Nanobody substitutions at the surface of an Acinetobacter SH3 domain-containing protein

The target is an SH3 domain-containing protein from Acinetobacter, of which this sequence may represent one domain: MKFKVIKKYESQYKKPIVVTCGTKIEIGLEDEQWKGWFFCKTHDNRGWIPKQVIDFKSDTEGLIIKDYTAKELDAKKGDLIEKIVELNEWIWGVNQSTLDKGWIPLDVLQKCIEDK

The binder is a 122-residue nanobody (VHH), whose starting sequence is: QVQLQESGGGLVQAGGSLRLSCAKSGRTLGLNTMGWFRQAPGKEREFVAAIDLPEGITNYADSVKGRFTILRDKGMNTAYLQMNSLEPEDTAVYYCAAAYDLSSTESEYNFWGQGTQVTVSS

The site spans strands and loops of the target, combining aromatic residues such as Trp37, Phe39, Trp48 and Trp90 with the basic pair Lys41 and Arg46 and a loop around Gln12. Residues are numbered sequentially along each chain, not by an antibody scheme. All structures and binding effects described here are computed, and none is measured. Each mutant is made from, and compared with, the current lead, which at first is the starting nanobody.

(1) Glu55Lys, in CDR2, is predicted to be very harmful. The original glutamate lies against target Phe39 and forms salt bridges with target Lys41 and Arg46, whereas the mutant cannot be placed reliably on the target. Lysine probably turns attraction to this basic patch into repulsion. The lead is unchanged.

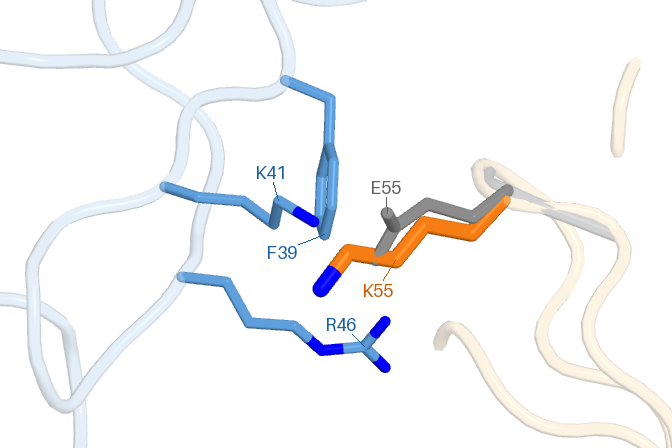
Glu55Lys laid onto the earlier pose beside Phe39, Lys41 and Arg46, with the old side chain gray, the new one orange and target residues blue. Throughout, dashed lines are the polar contacts of just the one model drawn; the text goes by what most predictions agree on, which may be fewer bonds.

(2) Gly30Arg and Asn32His in CDR1, with Tyr100Arg in CDR3, are predicted to be severely harmful and are discarded. In the lead, Gly30 grazes target Tyr13 and Glu72, Asn32 hydrogen-bonds to target Trp48, and Tyr100 rests against target Gln12 and Tyr13 while hydrogen-bonding to the Gln12 backbone. The mutant has no dependable binding geometry, and the responsible substitution cannot be identified.

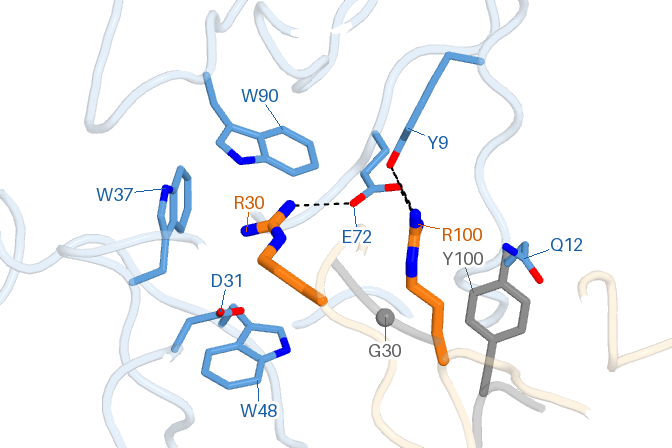
Tyr100Arg and Gly30Arg, with target residues including Gln12, Trp48 and Glu72.

(3) The combination of Pro54Val, Tyr100Asp and Asn110Met is predicted to be very harmful, so the lead stands. Pro54 in CDR2 originally meets target Phe39 and Trp48, and both CDR3 residues hydrogen-bond to target Gln12. The mutant's placement is uncertain, perhaps because it gives up two rings and a polar amide at once.

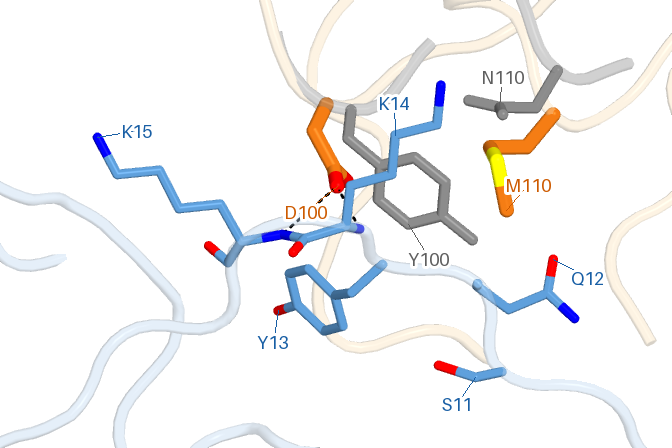
Tyr100Asp and Asn110Met beside target residues Ser11 to Lys15.

(4) Thr33Tyr, Asp52Tyr and Pro54Asp together are predicted to be highly harmful and are dropped. Thr33 in CDR1 has no stable target contact, but Asp52 in CDR2 forms a salt bridge with target Arg46. Removing that charge and putting a carboxylate where proline meets aromatic rings could each explain why no credible complex emerges.

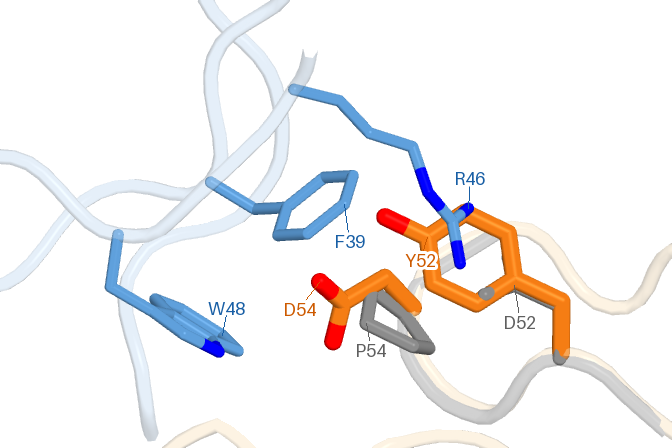
Pro54Asp and Asp52Tyr laid onto the earlier pose, near target Phe39, Arg46 and Trp48.

(5) For Arg27Phe, Thr28Leu and Tyr100Val, the predicted effect is very harmful, and the lead is retained. Arg27 in CDR1 originally lies against target Trp34 and Trp90, its backbone hydrogen-bonded to target Tyr9, while Thr28 is peripheral. The mutant lacks a reliable orientation. Its more hydrophobic side chains may poorly replace the polar groups of Arg27 and Tyr100.

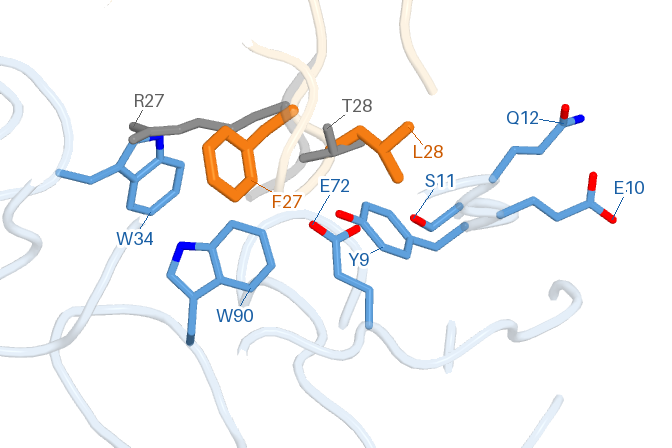
Arg27Phe and Thr28Leu laid onto the earlier pose, with target residues including Tyr9, Trp34 and Trp90.

(6) Leu29Phe, Pro54Val and Glu106Gly are jointly predicted to be severely harmful and are not kept. Leu29 in CDR1 nestles among target Trp37, Ala70, Glu72, Trp90 and Trp103, with a backbone hydrogen bond to Glu72. Glu106 in CDR3 makes no lasting contact. The mutant's position is unresolved, possibly because both hydrophobic contact points change shape together.

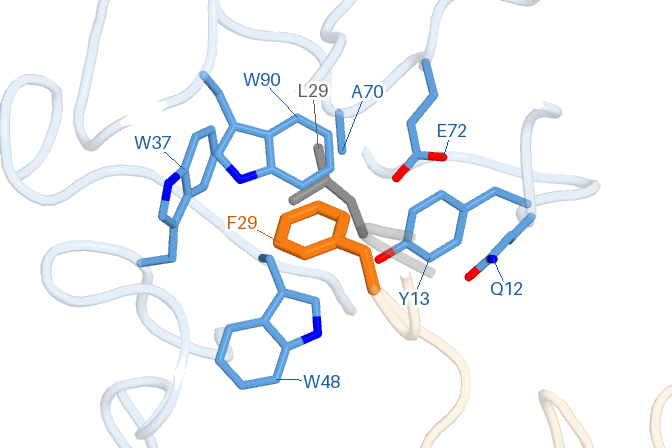
Leu29Phe among target residues including Trp37, Ala70, Glu72 and Trp90.

(7) Leu29Phe with Pro54Ala and Glu106Ala is predicted to be very harmful, leaving the lead in place. With alanine at the latter two positions, there is still no trustworthy complex. Alanine offers target Phe39 and Trp48 less surface than proline, although the phenylalanine could equally be responsible.

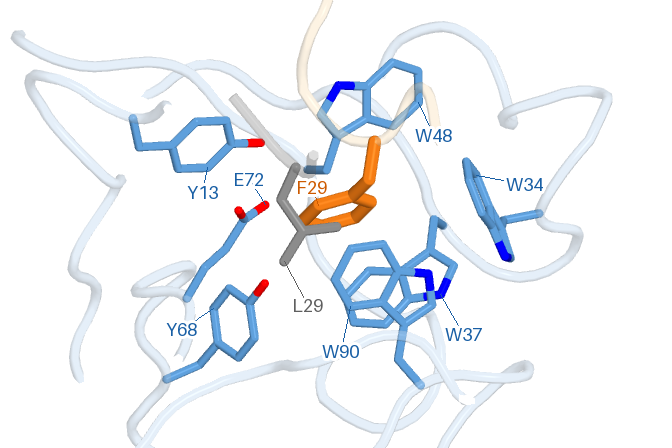
Leu29Phe with target residues including Tyr13, Trp37, Trp48 and Trp90.

(8) A mutant carrying Leu29Phe, Pro54Val and Tyr100Arg is rejected, as the set is predicted to be highly harmful. It alters contacts in all three CDRs and cannot be positioned with confidence. Since Leu29Phe always accompanies a replacement of Pro54, their effects remain inseparable.

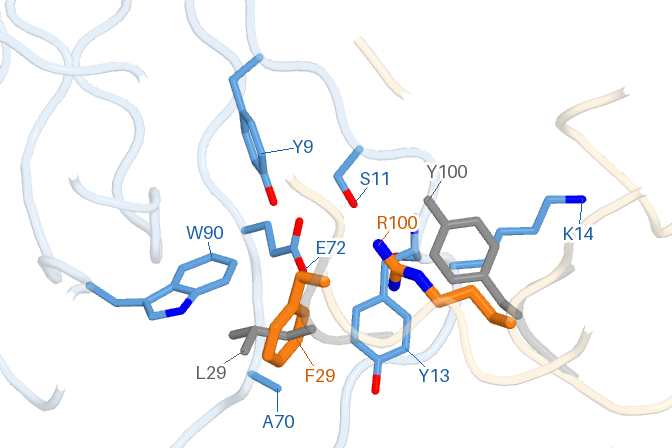
Leu29Phe and Tyr100Arg laid onto the earlier pose, with target residues including Tyr13, Lys14 and Trp90.

(9) Gly26Arg, Leu29Trp and Tyr100His together are predicted to be helpful, and this mutant becomes the current lead. The nanobody shifts on the target. Where glycine made no stable contact, Arg26 in CDR1 meets target Tyr9 and forms a salt bridge with Asp107, despite the like charge of target Lys7 nearby. Trp29 leaves leucine's Glu72 contact, settles among target Tyr13, Asp31, Trp34, Trp37, Trp48 and Trp90, and hydrogen-bonds to Asp31. His100 keeps the bond to the target's Gln12 backbone, adds another to that residue and touches Lys14. Binder Leu31 and Phe111 now reach Gln12 and binder Arg27 reaches target Gln33, while the earlier hydrogen bonds of binder Arg27, Asn32 and Asn110 disappear. The indole plausibly suits an aromatic pocket with an acidic edge, but no substitution can take sole credit.

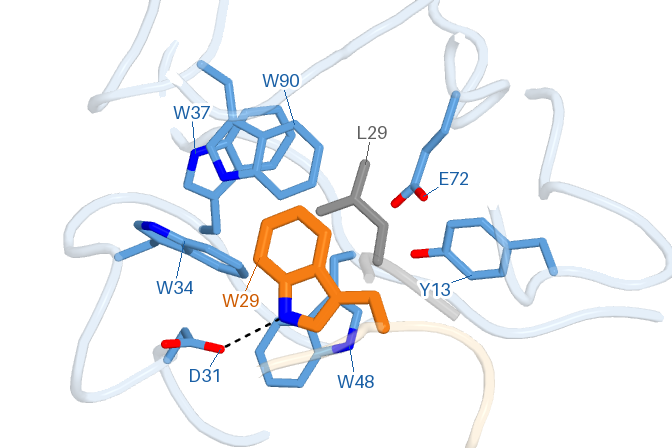
Leu29Trp with target Tyr13, Asp31, Trp34, Trp37, Trp48, Glu72 and Trp90.

(10) Leu31Ile, in CDR1, is predicted to be harmful, so leucine stays. Both isomers contact target Gln12, but binder Phe111 loses its own contact there in the mutant. Branching nearer the backbone may disturb the fit around this glutamine.

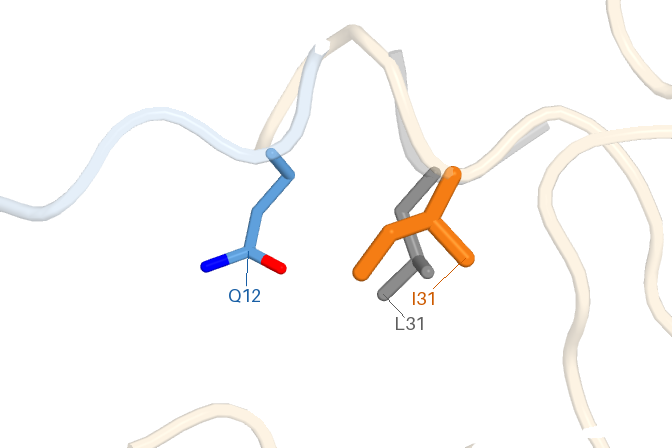
Leu31Ile beside target Gln12.

(11) Asp52Gln is predicted to be very harmful and is not adopted. Glutamine still touches target Arg46 but cannot maintain the salt bridge. New contacts, including a backbone hydrogen bond from binder Leu53 to Arg46 and contact between binder Pro54 and target Trp48, do not compensate. The negative charge itself appears to matter.

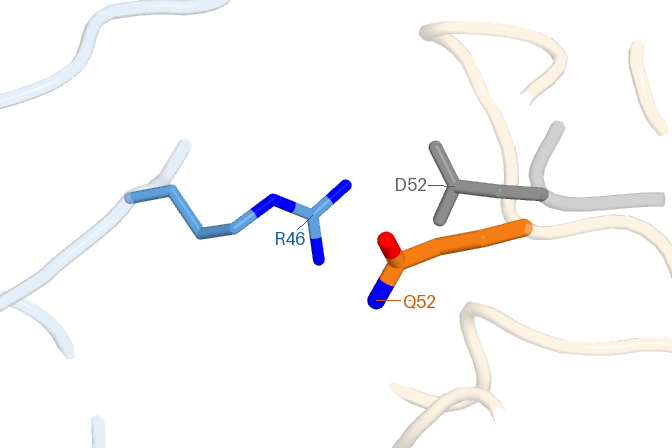
Asp52Gln beside target Arg46.

(12) On its own, His100Arg is predicted to be severely harmful, and histidine remains. Its hydrogen bonds to target Gln12 and contact with Lys14 give way to an ill-defined complex. A long cationic side chain beside that lysine may be a poor substitute for the polar ring of histidine or tyrosine.

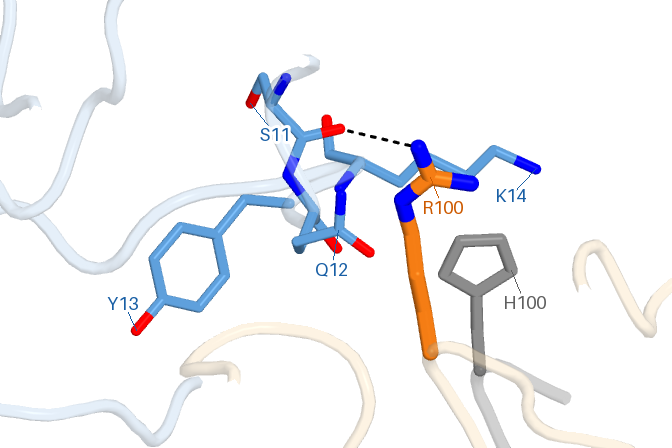
His100Arg beside target Ser11, Gln12, Tyr13 and Lys14.

(13) The prediction for Leu31Tyr is very harmful, and the lead holds. Tyrosine still contacts target Gln12, which also gains contacts with binder Thr28 and the Trp29 backbone. However, binder Arg26, Glu55 and Phe111 lose their packing against target Tyr9, Phe39 and Gln12, respectively. As with isoleucine, departing from leucine's shape seems to unsettle contacts elsewhere.

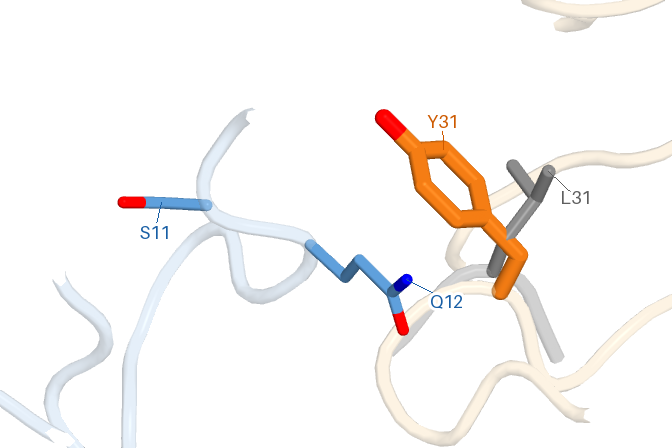
Leu31Tyr beside target Ser11 and Gln12.

(14) Asn32Asp is predicted to be helpful and is carried into the current lead. Since the shift, asparagine has only brushed target Arg46, whereas aspartate forms a salt bridge with it. The two side chains are nearly the same size, so the gain probably comes from charge, with Asp32 joining binder Asp52 and Glu55 around this arginine.

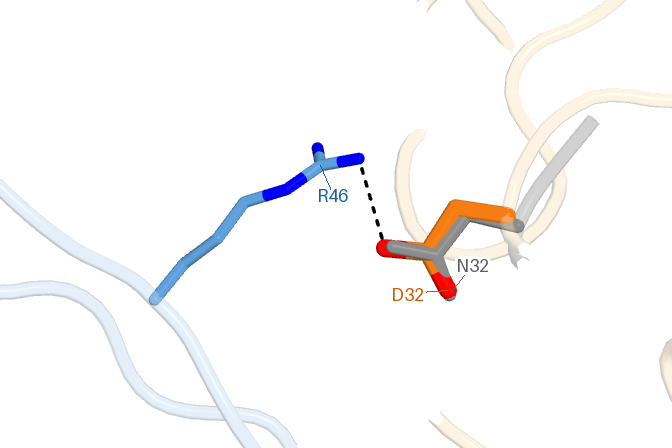
Asn32Asp beside target Arg46.

(15) Arg27His, Trp29Tyr and Glu55Trp are collectively predicted to be very harmful and are set aside. His27 makes a hydrogen bond to target Asp31 where arginine made a salt bridge, and Tyr29 retains tryptophan's partners. Trp55 contacts target Glu26, Gly28 and Phe39 but forfeits the salt bridges to Lys41 and Arg46. The nanobody shifts, and its Asp32 also loses the bridge to Arg46. Lost charge pairing is a likely cause, though no substitution is isolated.

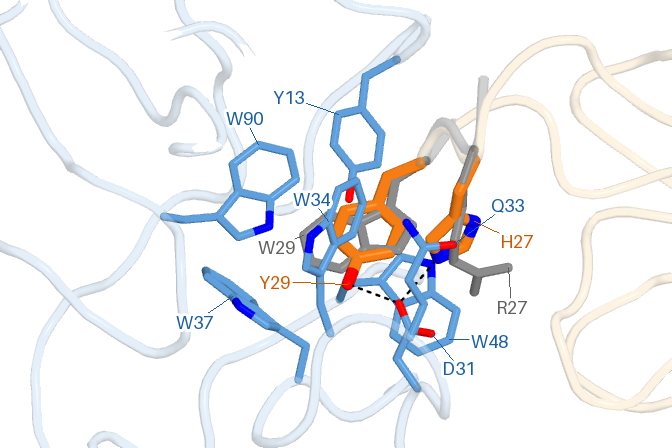
Trp29Tyr and Arg27His, with target residues including Asp31, Gln33, Trp34 and Trp48.

(16) Thr28Ile, Thr33Val and Gly56Leu are predicted to be helpful as a group, and all enter the current lead. Ile28 contacts target Gln12 as threonine did, while position 33 and position 56, in CDR2, have no stable target contact before or after. Binder His100 gains some packing against Gln12, and Glu55 loses its contact with target Phe39. These small changes do not clearly explain the improvement.

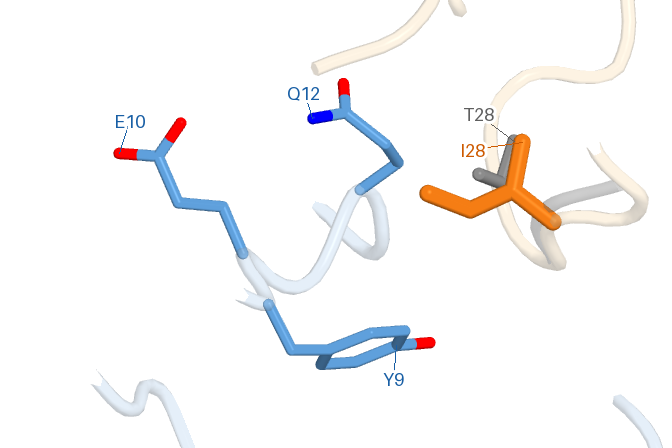
Thr28Ile beside target Tyr9, Glu10 and Gln12.

(17) Ile28Val, Gly30Glu and Leu31Phe in combination are predicted to be highly harmful and are discarded. In the lead, Ile28 and Leu31 lie against target Gln12, and Gly30 skims Gln12 and Tyr13. The mutant yields no convincing placement. Added bulk at positions 30 and 31 may crowd this loop, consistent with the outcome of Leu31Tyr.

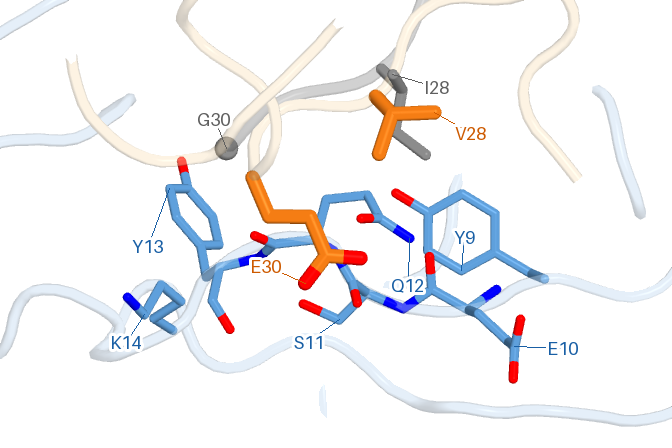
Gly30Glu and Ile28Val laid onto the earlier pose, beside target residues Tyr9 to Lys14.

The best design overall is mutant 16, which carries Gly26Arg, Thr28Ile, Leu29Trp, Asn32Asp, Thr33Val, Gly56Leu and Tyr100His. It is predicted to be far better than the starting nanobody, with a confidently modelled interface. Its sequence is: QVQLQESGGGLVQAGGSLRLSCAKSRRIWGLDVMGWFRQAPGKEREFVAAIDLPELITNYADSVKGRFTILRDKGMNTAYLQMNSLEPEDTAVYYCAAAHDLSSTESEYNFWGQGTQVTVSS

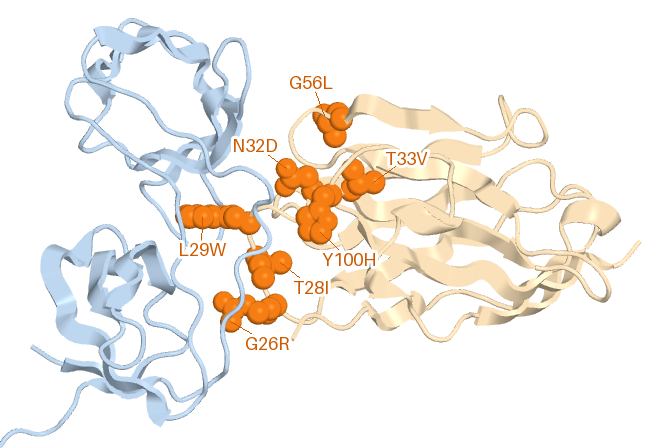
The final complex, with the target pale blue, the binder pale orange and side chains that differ from the start shown as orange spheres.

The predictions favor a binder that combines charge pairing with aromatic packing. Acidic side chains at binder positions 32, 52 and 55 suit target Arg46, with Glu55 also engaging Lys41, and each position has support from a single substitution. Tryptophan at binder position 29 occupies the aromatic pocket and hydrogen-bonds to target Asp31, while binder Arg26 and Arg27 pair with target Asp107 and Asp31, although these choices are supported only in combination. Around target Gln12, the favored binder residues are leucine at 31 and a hydrogen-bonding histidine at 100, accompanied by Ile28 and Phe111. Binder Pro54 covers target Phe39, and the framework contributes Lys74, paired with target Glu32, and Met76, against target Leu29 and Trp48.

On the binder, the predictions argue against neutralizing position 52, reversing the charge at 55, placing arginine at 100, or exchanging Leu31 for isoleucine or tyrosine. Replacing Pro54 also warrants caution, although it is never tested alone.